# Reading an interface: a nanobody against the bacterial protein GGD90_000738

The target is UPF0235 protein GGD90_000738, from Bacteria. The binder is a nanobody of 122 residues. The structures and verdicts below come from computation, not from binding measurements.

Target sequence: MAEWLDAVAGGCLLTLHIQPGAKKSEVVGVHGDALKIRLAAPPVDGRANEALIAFLATRLGLPKSALTLKSGQSSRRKRIEVSGAPADAESRLLGG

Starting design: QVQLQESGGGLVQAGGSLRLSCAKSGRTSSSYNTGWFRQAPGKEREFVAAIMWSDGSTNYADSVKGRFTILRDKGMNTAYLQMNSLEPEDTAVYYCAAWRLAPDPEDQEDFWGQGTQVTVSS

A model of the two together, with the target as the first chain:
């Protein structure tokens, strides 16, 4: 199991490193214990967090409300809980 | 606005079967992916199954794989969850969800049903 994806009660928890201000949103790769993601969003806390959740929801095929920002509201290091993450969540996020 | 009409819950003995329905209505509802989440007393809501409306691809939680089947009827704009080999651990309120995925967060919308109780007795 990847260091950036932890099983938790009712789902999984993602540990992410976020770089806003990109031209398009994309997964860069594993960076330390986090998954690095570039976001096509301005570096404004609310906008970046909304864009991140939408990006992840699309990659996972889930509604946005299945994803919750647990920590890192104002930080590039973010933790997001995924309610009932699909069995292939790791490959969906890494593959592309 | 999408509206969801759920049906098919109830009480069943272990080993039995139930079929849940989720009919979508409202403008653009035929473009929304559909699925089920469930919440048992004292537990967090968990994903059960989803079907992508455009291509019919499916995804299942490990705990239900092989026992549950999600199906769509595009003509009736309705999803079905066939639940076989039910166990007491499947007891929960089952919520239908419909969602549209998009690159822009403003274009992504989620809608949830009122929930349907499923109770599996030993």
């Amino acid at each position: 199991m990847a260091e950036w994806l932890d099983a938790v009660a009712g789902g999984c928890l993602l540990t992410l490193h976020i770089q806003p201000g990109a031209k398009k949103s994309e997964v860069v790769g594993v960076h330390g214990d986090a998954l690095k993601i570039r976001l096509a969003a301005p570096p404004v806390d609310g906008r970046a967090n909304e864009a991140l959740i939408a990006f992840l929801a699309t990659r996972l095929g889930l509604p946005k409300s299945a994803l919750t920002l647990k920590s890192g509201q104002s930080s590039r290091r973010k933790r997001i809980e995924v309610s009932g993450a699909p069995a292939d969540a790791e490959s969906r996020l890494l593959g592309g | 606005q999408v509206q969801l009409q759920e049906s098919g819950g109830g009480l069943v003995q272990a080993g039995g079967s139930l079929r849940l329905s989720c009919a979508k209505s409202g403008r653009t509802s035929s473009s929304y992916n559909t699925g089920w989440f469930r919440q048992a007393p004292g537990k967090e809501r968990e994903f059960v199954a989803a079907i992508m409306w455009s291509d019919g691809s499916t995804n299942y939680a490990d705990s239900v794989k092989g026992r549950f089947t999600i199906l769509r009827d595009k003509g009736m704009n309705t999803a079905y969850l066939q639940m076989n080999s039910l166990e007491p651990e499947d007891t929960a309120v089952y919520y239908c969800a419909a969602w549209r995925l998009a690159p822009d967060p403003e274009d992504q919308e989620d809608f949830w049903g009122q929930g349907t109780q499923v109770t599996v007795s030993s």

Residues are numbered sequentially along each chain as shown, not by an antibody scheme.

The site on the target combines helix residues, among them Glu50, Ala54, Thr58, Lys64 and Ser65, with loop residues such as Gly61, Leu62, Pro63 and Gly84. In the starting model, binder framework residues Phe37 and Phe47 rest on target Pro63, Ala66, Leu62 and Gly84. In CDR3, binder Trp99 covers target Gly61, Leu62 and Pro63, while binder Gln108 and Asp110 bond to the Ala54, Thr58, Lys64 and Ser65 region. Binder Glu44 lies near target Glu81, a pairing of like charges. This design is the first baseline.

## 1. Positions 105 and 110

The mutations are proline 105 to tyrosine and aspartate 110 to serine. Pro105 packs on target Ala54 and bonds through its backbone to Lys64. The Asp110 side chain hydrogen-bonds to Ser65 and to the backbone of Lys64 and Ser65. What happens when both change?

Result: The design is far inferior by the score, and the baseline stays. The model gives no reliable placement for either new residue. Serine is shorter than aspartate and carries no charge to offer Lys64, which may contribute.

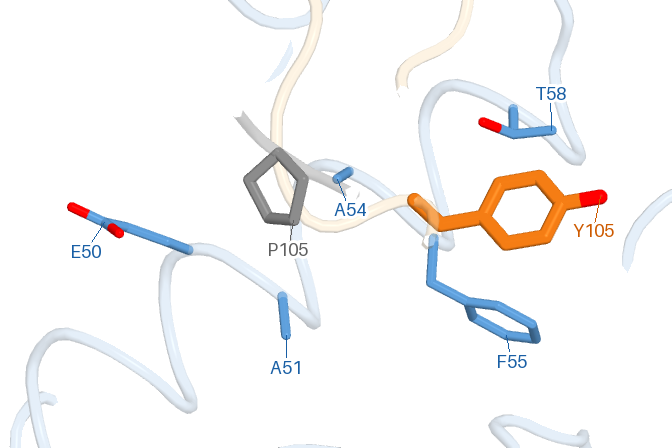
Proline 105 to tyrosine, old side chain gray and new one orange, laid onto the earlier pose beside target residues Glu50, Ala51, Ala54, Phe55 and Thr58 in blue. These views use one predicted model apiece and draw its polar contacts as dashes; the discussion ignores those that don't recur across predictions.

## 2. Positions 99 and 102

The mutations are tryptophan 99 to tyrosine and alanine 102 to serine. Trp99 bonds to the backbone of target Gly61 and packs on Gly61, Leu62 and Pro63; Ala102 only grazes Thr58. Can a smaller aromatic ring hold this loop?

Result: Predicted affinity is higher, and this design becomes the baseline. Tyr99 keeps the Gly61 bond and the packing on Leu62 and Pro63, while the backbone of Ser102 now bonds to Thr58. The whole pose shifts, and Glu44 is no longer close to target Glu81. Losing that like-charge pairing may help, but the two mutations cannot be separated.

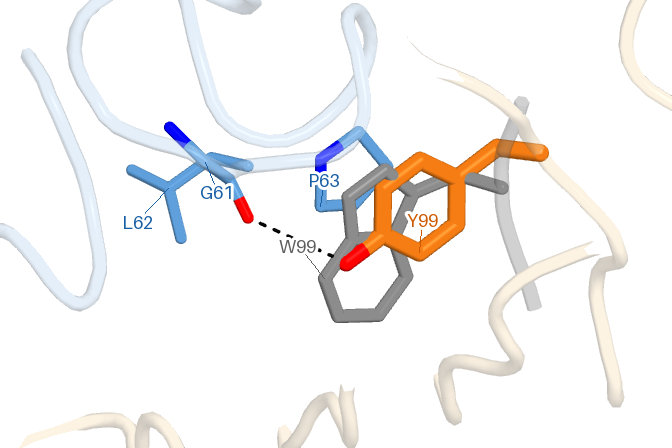
Tryptophan 99 to tyrosine, with target residues Gly61, Leu62 and Pro63.

## 3. Positions 50, 108 and 110

The mutations are alanine 50 to tryptophan, glutamine 108 to threonine and aspartate 110 to tryptophan. In the shifted pose Ala50 just reaches target Pro63, and Asp110 has only slight contact with Lys64 and Ser65. Gln108 is busier, bonding to Thr58, Lys64 and the Ala54 backbone. Is there room for two large rings?

Result: These mutations are predicted to destabilize the complex strongly, so the baseline is unchanged. None of the three new residues has a dependable modelled position. Tryptophan is far bulkier than alanine or aspartate, so crowding is a plausible cause.

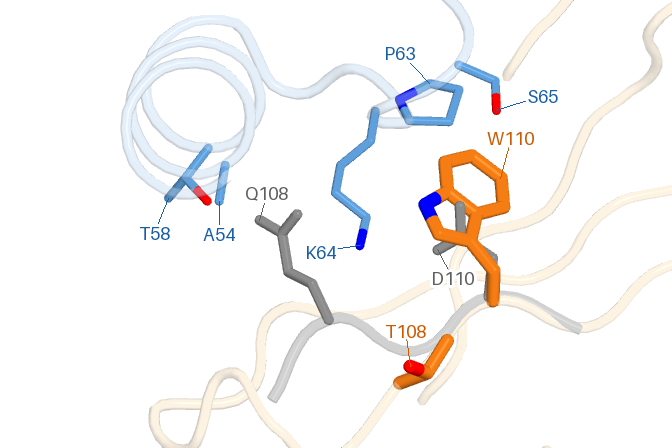
Glutamine 108 to threonine and aspartate 110 to tryptophan, laid onto the earlier pose, with target residues Ala54, Thr58, Pro63, Lys64 and Ser65.

## 4. Positions 103, 108 and 110

The mutations are proline 103 to leucine, glutamine 108 to asparagine and aspartate 110 to glutamate. Pro103 lies at the edge of target Ala51, Ala54, Phe55 and Thr58. Gln108 has the bonds just described, and Asp110 is still only lightly engaged. What do a new nonpolar side chain, a shorter amide and a longer acid do together?

Result: The design is superior by the score and is carried forward. Leu103 packs on Ala54 and Phe55. Asn108 keeps its contacts with Lys64 but gives up those with Ala54 and Thr58. Glu110 bonds to Ser65 and to the backbone of Lys64 and Ser65. Its extra length probably helps it reach them, though no single mutation can claim the gain.

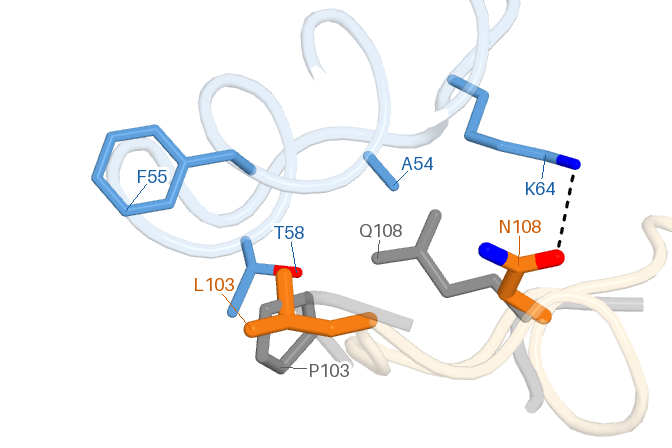
Proline 103 to leucine and glutamine 108 to asparagine, with target residues Ala54, Phe55, Thr58 and Lys64.

## 5. Positions 53, 103 and 105

The mutations are tryptophan 53 to arginine, leucine 103 to tyrosine and proline 105 to aspartate. Leu103 packs on target Ala54 and Phe55; Trp53 and Pro105 have no lasting contact. Does a tyrosine, with its ring and hydroxyl, improve on leucine?

Result: Predicted affinity is lower, and the baseline holds. Tyr103 does gain contacts, packing on Phe55, Thr58 and Arg59 and bonding to Arg59. Asp105, however, settles against target Glu50, where two negative charges should repel. Arg53 touches nothing steadily.

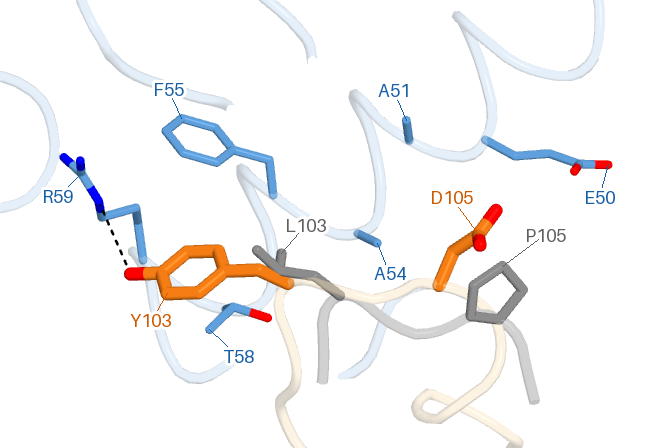
Leucine 103 to tyrosine and proline 105 to aspartate, with target residues Glu50, Ala51, Ala54, Phe55, Thr58 and Arg59.

## 6. Positions 53 and 103

Tryptophan 53 to arginine returns, now with leucine 103 to lysine. As before, Trp53 has no steady partner and Leu103 packs on target Ala54 and Phe55. Can a long charged chain replace leucine?

Result: The design falls far below the baseline, which is kept. Lys103 finds no steady contact, and binder Asn59 loses its bond to the Gly84 backbone. A charged side chain is a poor match for the nonpolar surface of Ala54 and Phe55, a likely part of the loss.

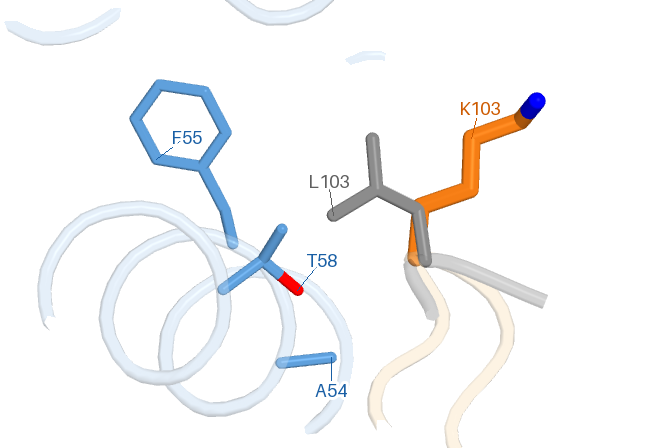
Leucine 103 to lysine, with target residues Ala54, Phe55 and Thr58.

## 7. Positions 59, 99 and 101

The mutations are asparagine 59 to arginine, tyrosine 99 to arginine and leucine 101 to tryptophan. Asn59 packs on target Leu62 and bonds to the Gly84 backbone. Tyr99 bonds to the Gly61 backbone and packs on Leu62 and Pro63, and Leu101 packs on Thr58 and Gly61. Do larger side chains strengthen this central patch?

Result: The combination is predicted to destabilize the complex by a wide margin, and the baseline remains. The model cannot place the new residues with confidence. Arginine at 99 puts a charge where an aromatic ring had met Leu62 and Pro63, which may be costly.

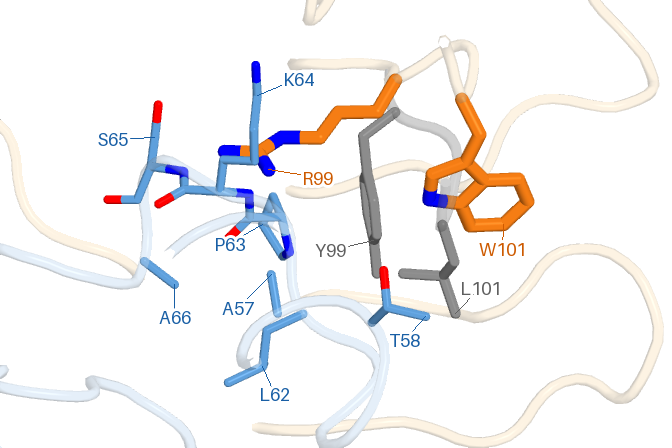
Tyrosine 99 to arginine and leucine 101 to tryptophan, laid onto the earlier pose, with target residues including Thr58, Leu62, Pro63 and Lys64.

## 8. Positions 59, 99 and 103

The mutations are asparagine 59 to phenylalanine, tyrosine 99 to aspartate and leucine 103 to phenylalanine. The old residues have the contacts already described: Asn59 with target Leu62 and Gly84, Tyr99 with Gly61, Leu62 and Pro63, Leu103 with Ala54 and Phe55. How does the site take two added rings and one removed?

Result: By the score this design is far inferior, and nothing is carried forward. Again no trustworthy arrangement emerges for the mutated residues. Phenylalanine cannot make the side-chain hydrogen bond that Asn59 makes, one possible factor among three.

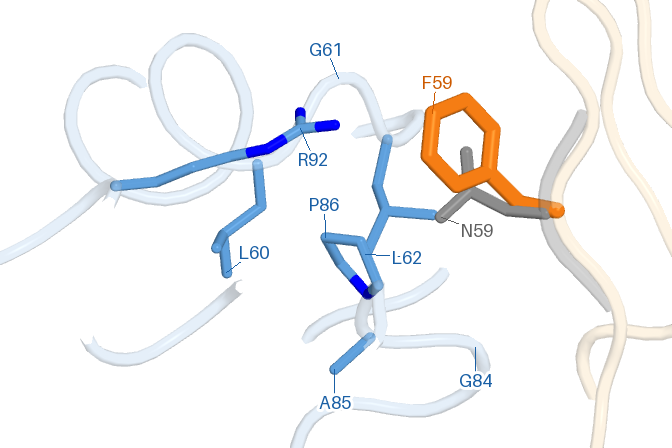
Asparagine 59 to phenylalanine, laid onto the earlier pose, with target residues including Leu62, Gly84, Pro86 and Arg92.

## 9. Positions 29, 52 and 104

The mutations are serine 29 to alanine, methionine 52 to arginine and aspartate 104 to asparagine. Met52 packs on target Gly61; Ser29 and Asp104 have no steady contact. What can arginine add beside a glycine?

Result: Predicted affinity is higher, and this design is the new baseline. Arg52 still packs on Gly61 and now also bonds to its backbone. Ala29 and Asn104 remain without steady contacts, while Asn108 loses its side-chain contacts with Lys64. The added bond is the likeliest source of the gain, but the mutations were not tested apart.

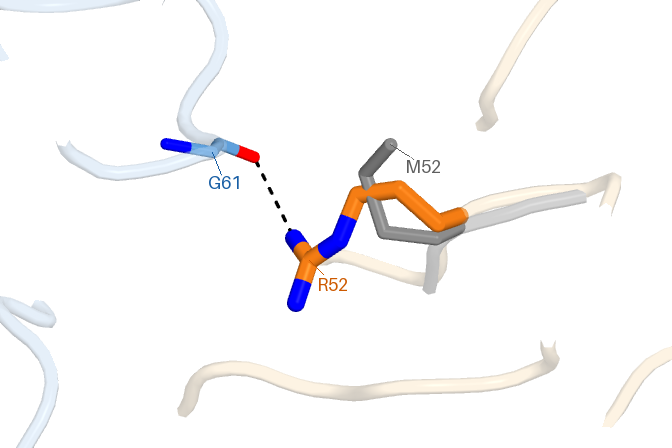
Methionine 52 to arginine, with target residue Gly61.

## 10. Positions 105 and 110

The mutations are proline 105 to asparagine and glutamate 110 to aspartate. Pro105 now packs on target Glu50 and Ala54. Glu110 packs on Lys64 and bonds to Ser65 and to the backbone of Lys64 and Ser65. Does an acid one carbon shorter still do the job?

Result: The design is inferior by the score, so the baseline stands. Asp110 barely meets Lys64, and Asn105 has no steady contact. The shorter reach of aspartate fits the lost bonds, though the change at 105 may also matter.

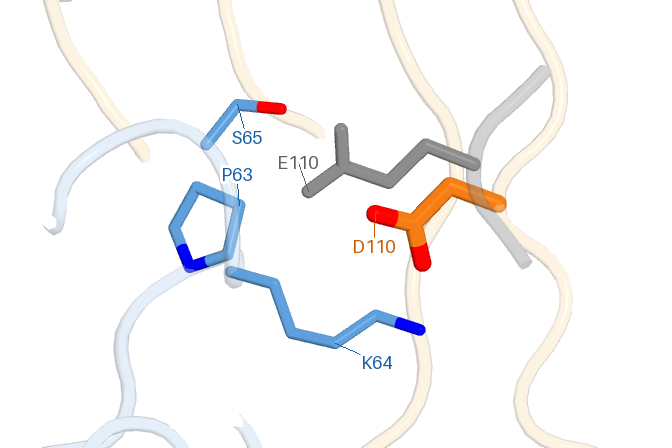
Glutamate 110 to aspartate, with target residues Pro63, Lys64 and Ser65.

## 11. Positions 50 and 59

The mutations are alanine 50 to methionine and asparagine 59 to leucine. Ala50 makes slight contact with target Pro63; Asn59 packs on Leu62 and bonds to the Gly84 backbone. Is more nonpolar surface useful here?

Result: Predicted affinity is much lower, and the baseline is retained. Leu59 packs on Gly61 and Arg92 instead, Met50 only brushes Gly61, and binder Phe47 leaves Pro63 and Ala66. Leucine has no polar group to replace the bond to Gly84, which probably accounts for some of the loss.

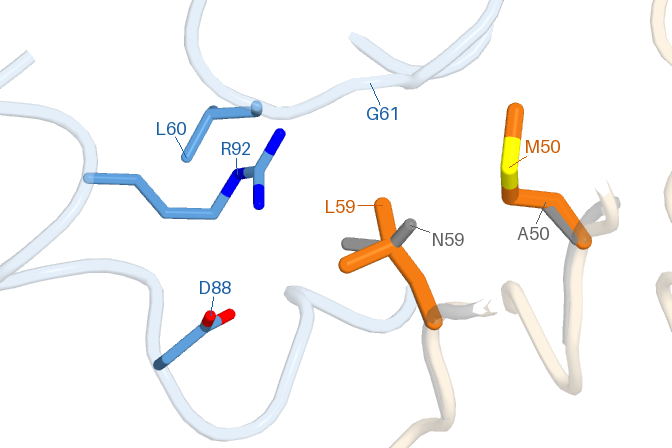
Alanine 50 to methionine and asparagine 59 to leucine, with the old binder laid onto the new pose and target residues Leu60, Gly61, Asp88 and Arg92.

## 12. Positions 52, 99 and 103

The mutations are arginine 52 to leucine, tyrosine 99 to tryptophan and leucine 103 to asparagine. Arg52 bonds to the target Gly61 backbone, Tyr99 bonds there too and packs on Leu62 and Pro63, and Leu103 packs on Phe55 and Thr58. Which of these contacts survive?

Result: The complex is predicted to be greatly destabilized, and the baseline does not move. Trp99 reproduces the contacts of Tyr99, but Leu52 and Asn103 are left with only marginal ones, and the pose shifts. Leucine cannot supply the side-chain hydrogen bond of Arg52, a probable contributor.

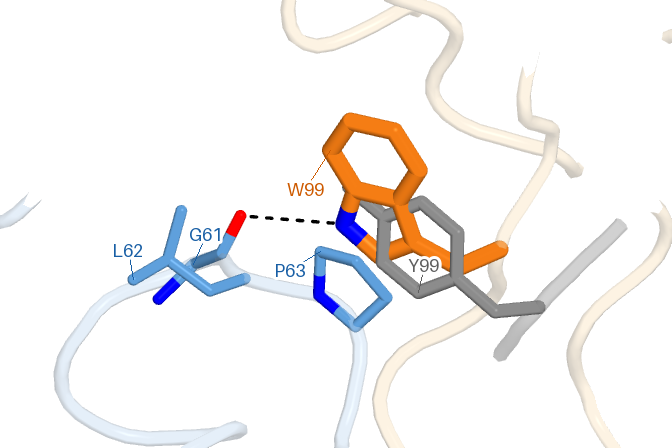
Tyrosine 99 to tryptophan, with target residues Gly61, Leu62 and Pro63.

## 13. Positions 52 and 103

The mutations are arginine 52 to methionine and leucine 103 to arginine. Arg52 bonds to and packs on target Gly61; Leu103 packs on Phe55 and Thr58. What follows from moving the positive charge from one position to the other?

Result: This design scores below the baseline, which is kept. Met52 packs on Gly61 without the bond. Arg103 still packs on Phe55 but comes close to target Arg59, and repulsion between the two positive charges may add to the cost.

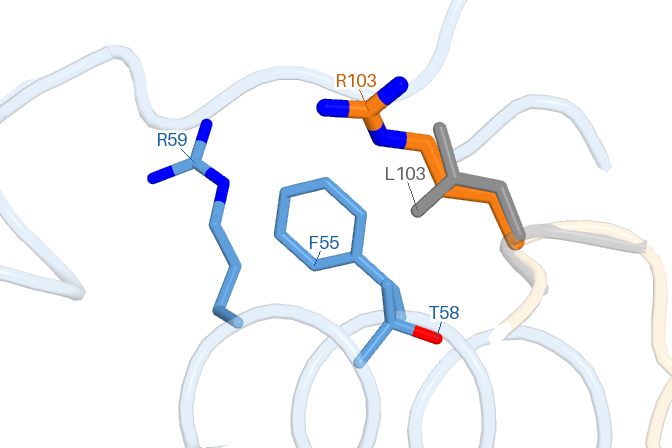
Leucine 103 to arginine, with target residues Phe55, Thr58 and Arg59.

## 14. Positions 59, 99 and 108

The mutations are asparagine 59 to isoleucine, tyrosine 99 to isoleucine and asparagine 108 to phenylalanine. Asn59 and Tyr99 bond to the backbones of target Gly84 and Gly61 respectively, and both pack on Leu62. Asn108 has slight contact with Ala54 and Lys64. Can nonpolar contact alone carry these positions?

Result: The design is much inferior by the score, and the baseline continues. The new side chains have no well-defined place in the model. Isoleucine cannot form side-chain hydrogen bonds, so two anchors are probably missing.

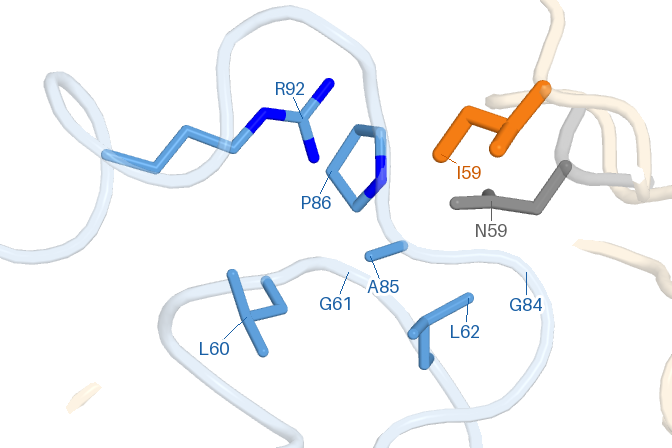
Asparagine 59 to isoleucine, with target residues including Gly61, Leu62, Gly84 and Arg92.

## 15. Positions 52, 102 and 110

The mutations are arginine 52 to asparagine, serine 102 to glutamine and glutamate 110 to lysine. Arg52 bonds to the target Gly61 backbone, Ser102 bonds through its own backbone to Thr58, and Glu110 holds Lys64 and Ser65. What does reversing the charge at 110 do?

Result: Predicted affinity drops sharply, leaving the baseline in place. No new residue is positioned convincingly. Lysine at 110 would bring a positive charge toward target Lys64, a plausible source of repulsion.

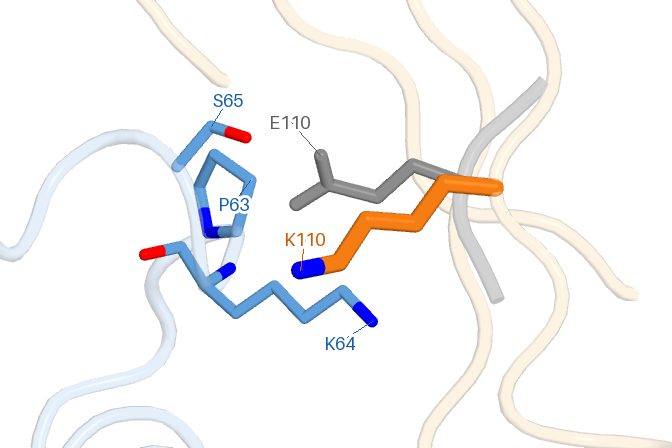
Glutamate 110 to lysine, laid onto the earlier pose, with target residues Pro63, Lys64 and Ser65.

## 16. Positions 99, 101 and 105

The mutations are tyrosine 99 to asparagine, leucine 101 to phenylalanine and proline 105 to phenylalanine. Tyr99 serves target Gly61, Leu62 and Pro63; Leu101 packs on Thr58 and Gly61; Pro105 packs on Glu50 and Ala54. Can aromatic rings at 101 and 105 make up for the one removed at 99?

Result: The change is predicted to destabilize the complex severely, and the baseline is not replaced. The mutated residues lack a credible placement. Asparagine offers far less surface than tyrosine to cover Leu62 and Pro63, which may explain part of the drop.

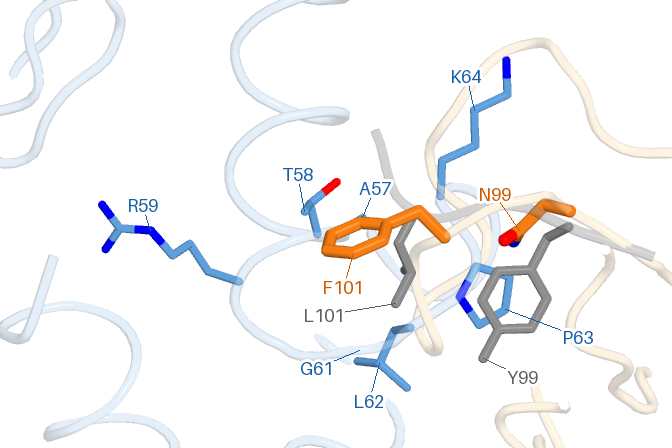
Tyrosine 99 to asparagine and leucine 101 to phenylalanine, laid onto the earlier pose, with target residues including Thr58, Gly61, Leu62 and Pro63.

## The best design and what the target wants

The overall best is the design from problem 9, predicted to be far superior to the starting one.

Final design: QVQLQESGGGLVQAGGSLRLSCAKSGRTASSYNTGWFRQAPGKEREFVAAIRWSDGSTNYADSVKGRFTILRDKGMNTAYLQMNSLEPEDTAVYYCAAYRLSLNPEDNEEFWGQGTQVTVSS

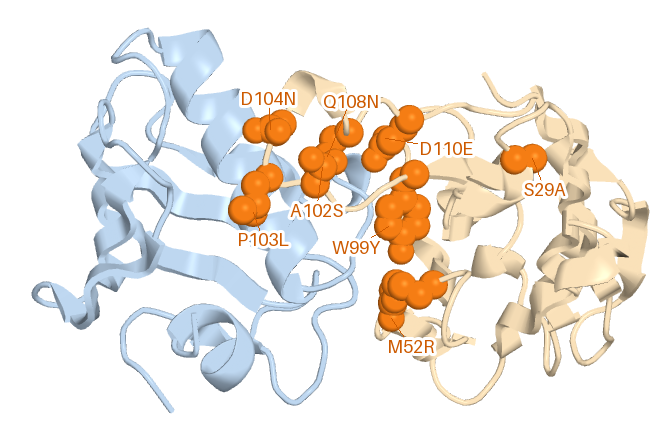
The whole final complex, target pale blue and binder pale orange, with the side chains that differ from the start as orange spheres.

The predictions favor a nonpolar, well-fitted center framed by a few hydrogen bonds. Binder Phe37 and Phe47, never mutated here, cover target Leu62, Pro63 and nearby residues. At 99 they favor an aromatic residue that also bonds to Gly61. Tyrosine serves in the best design, and tryptophan makes similar contacts, so its own cost is unresolved. Arginine, aspartate, isoleucine and asparagine there all appear in far weaker designs.

Leucine suits 101 and 103, against Thr58 and Phe55. Larger rings at 101, and charged, polar or aromatic replacements at 103, come only with losses. Proline is the safest choice seen at 105, and aspartate there meets Glu50.

Arginine at 52 and asparagine at 59 are favored for their bonds to the Gly61 and Gly84 backbones; no replacement tried at either position is in a design that beats its baseline. At 110, glutamate is favored beside Lys64 and Ser65: aspartate reaches less well in the later poses, and lysine brings like charge. Bulk at 50 also appears only in losing designs.

Because mutations were nearly always tested in groups, these are preferences rather than proven single effects, and whether any of these designs really binds remains unknown.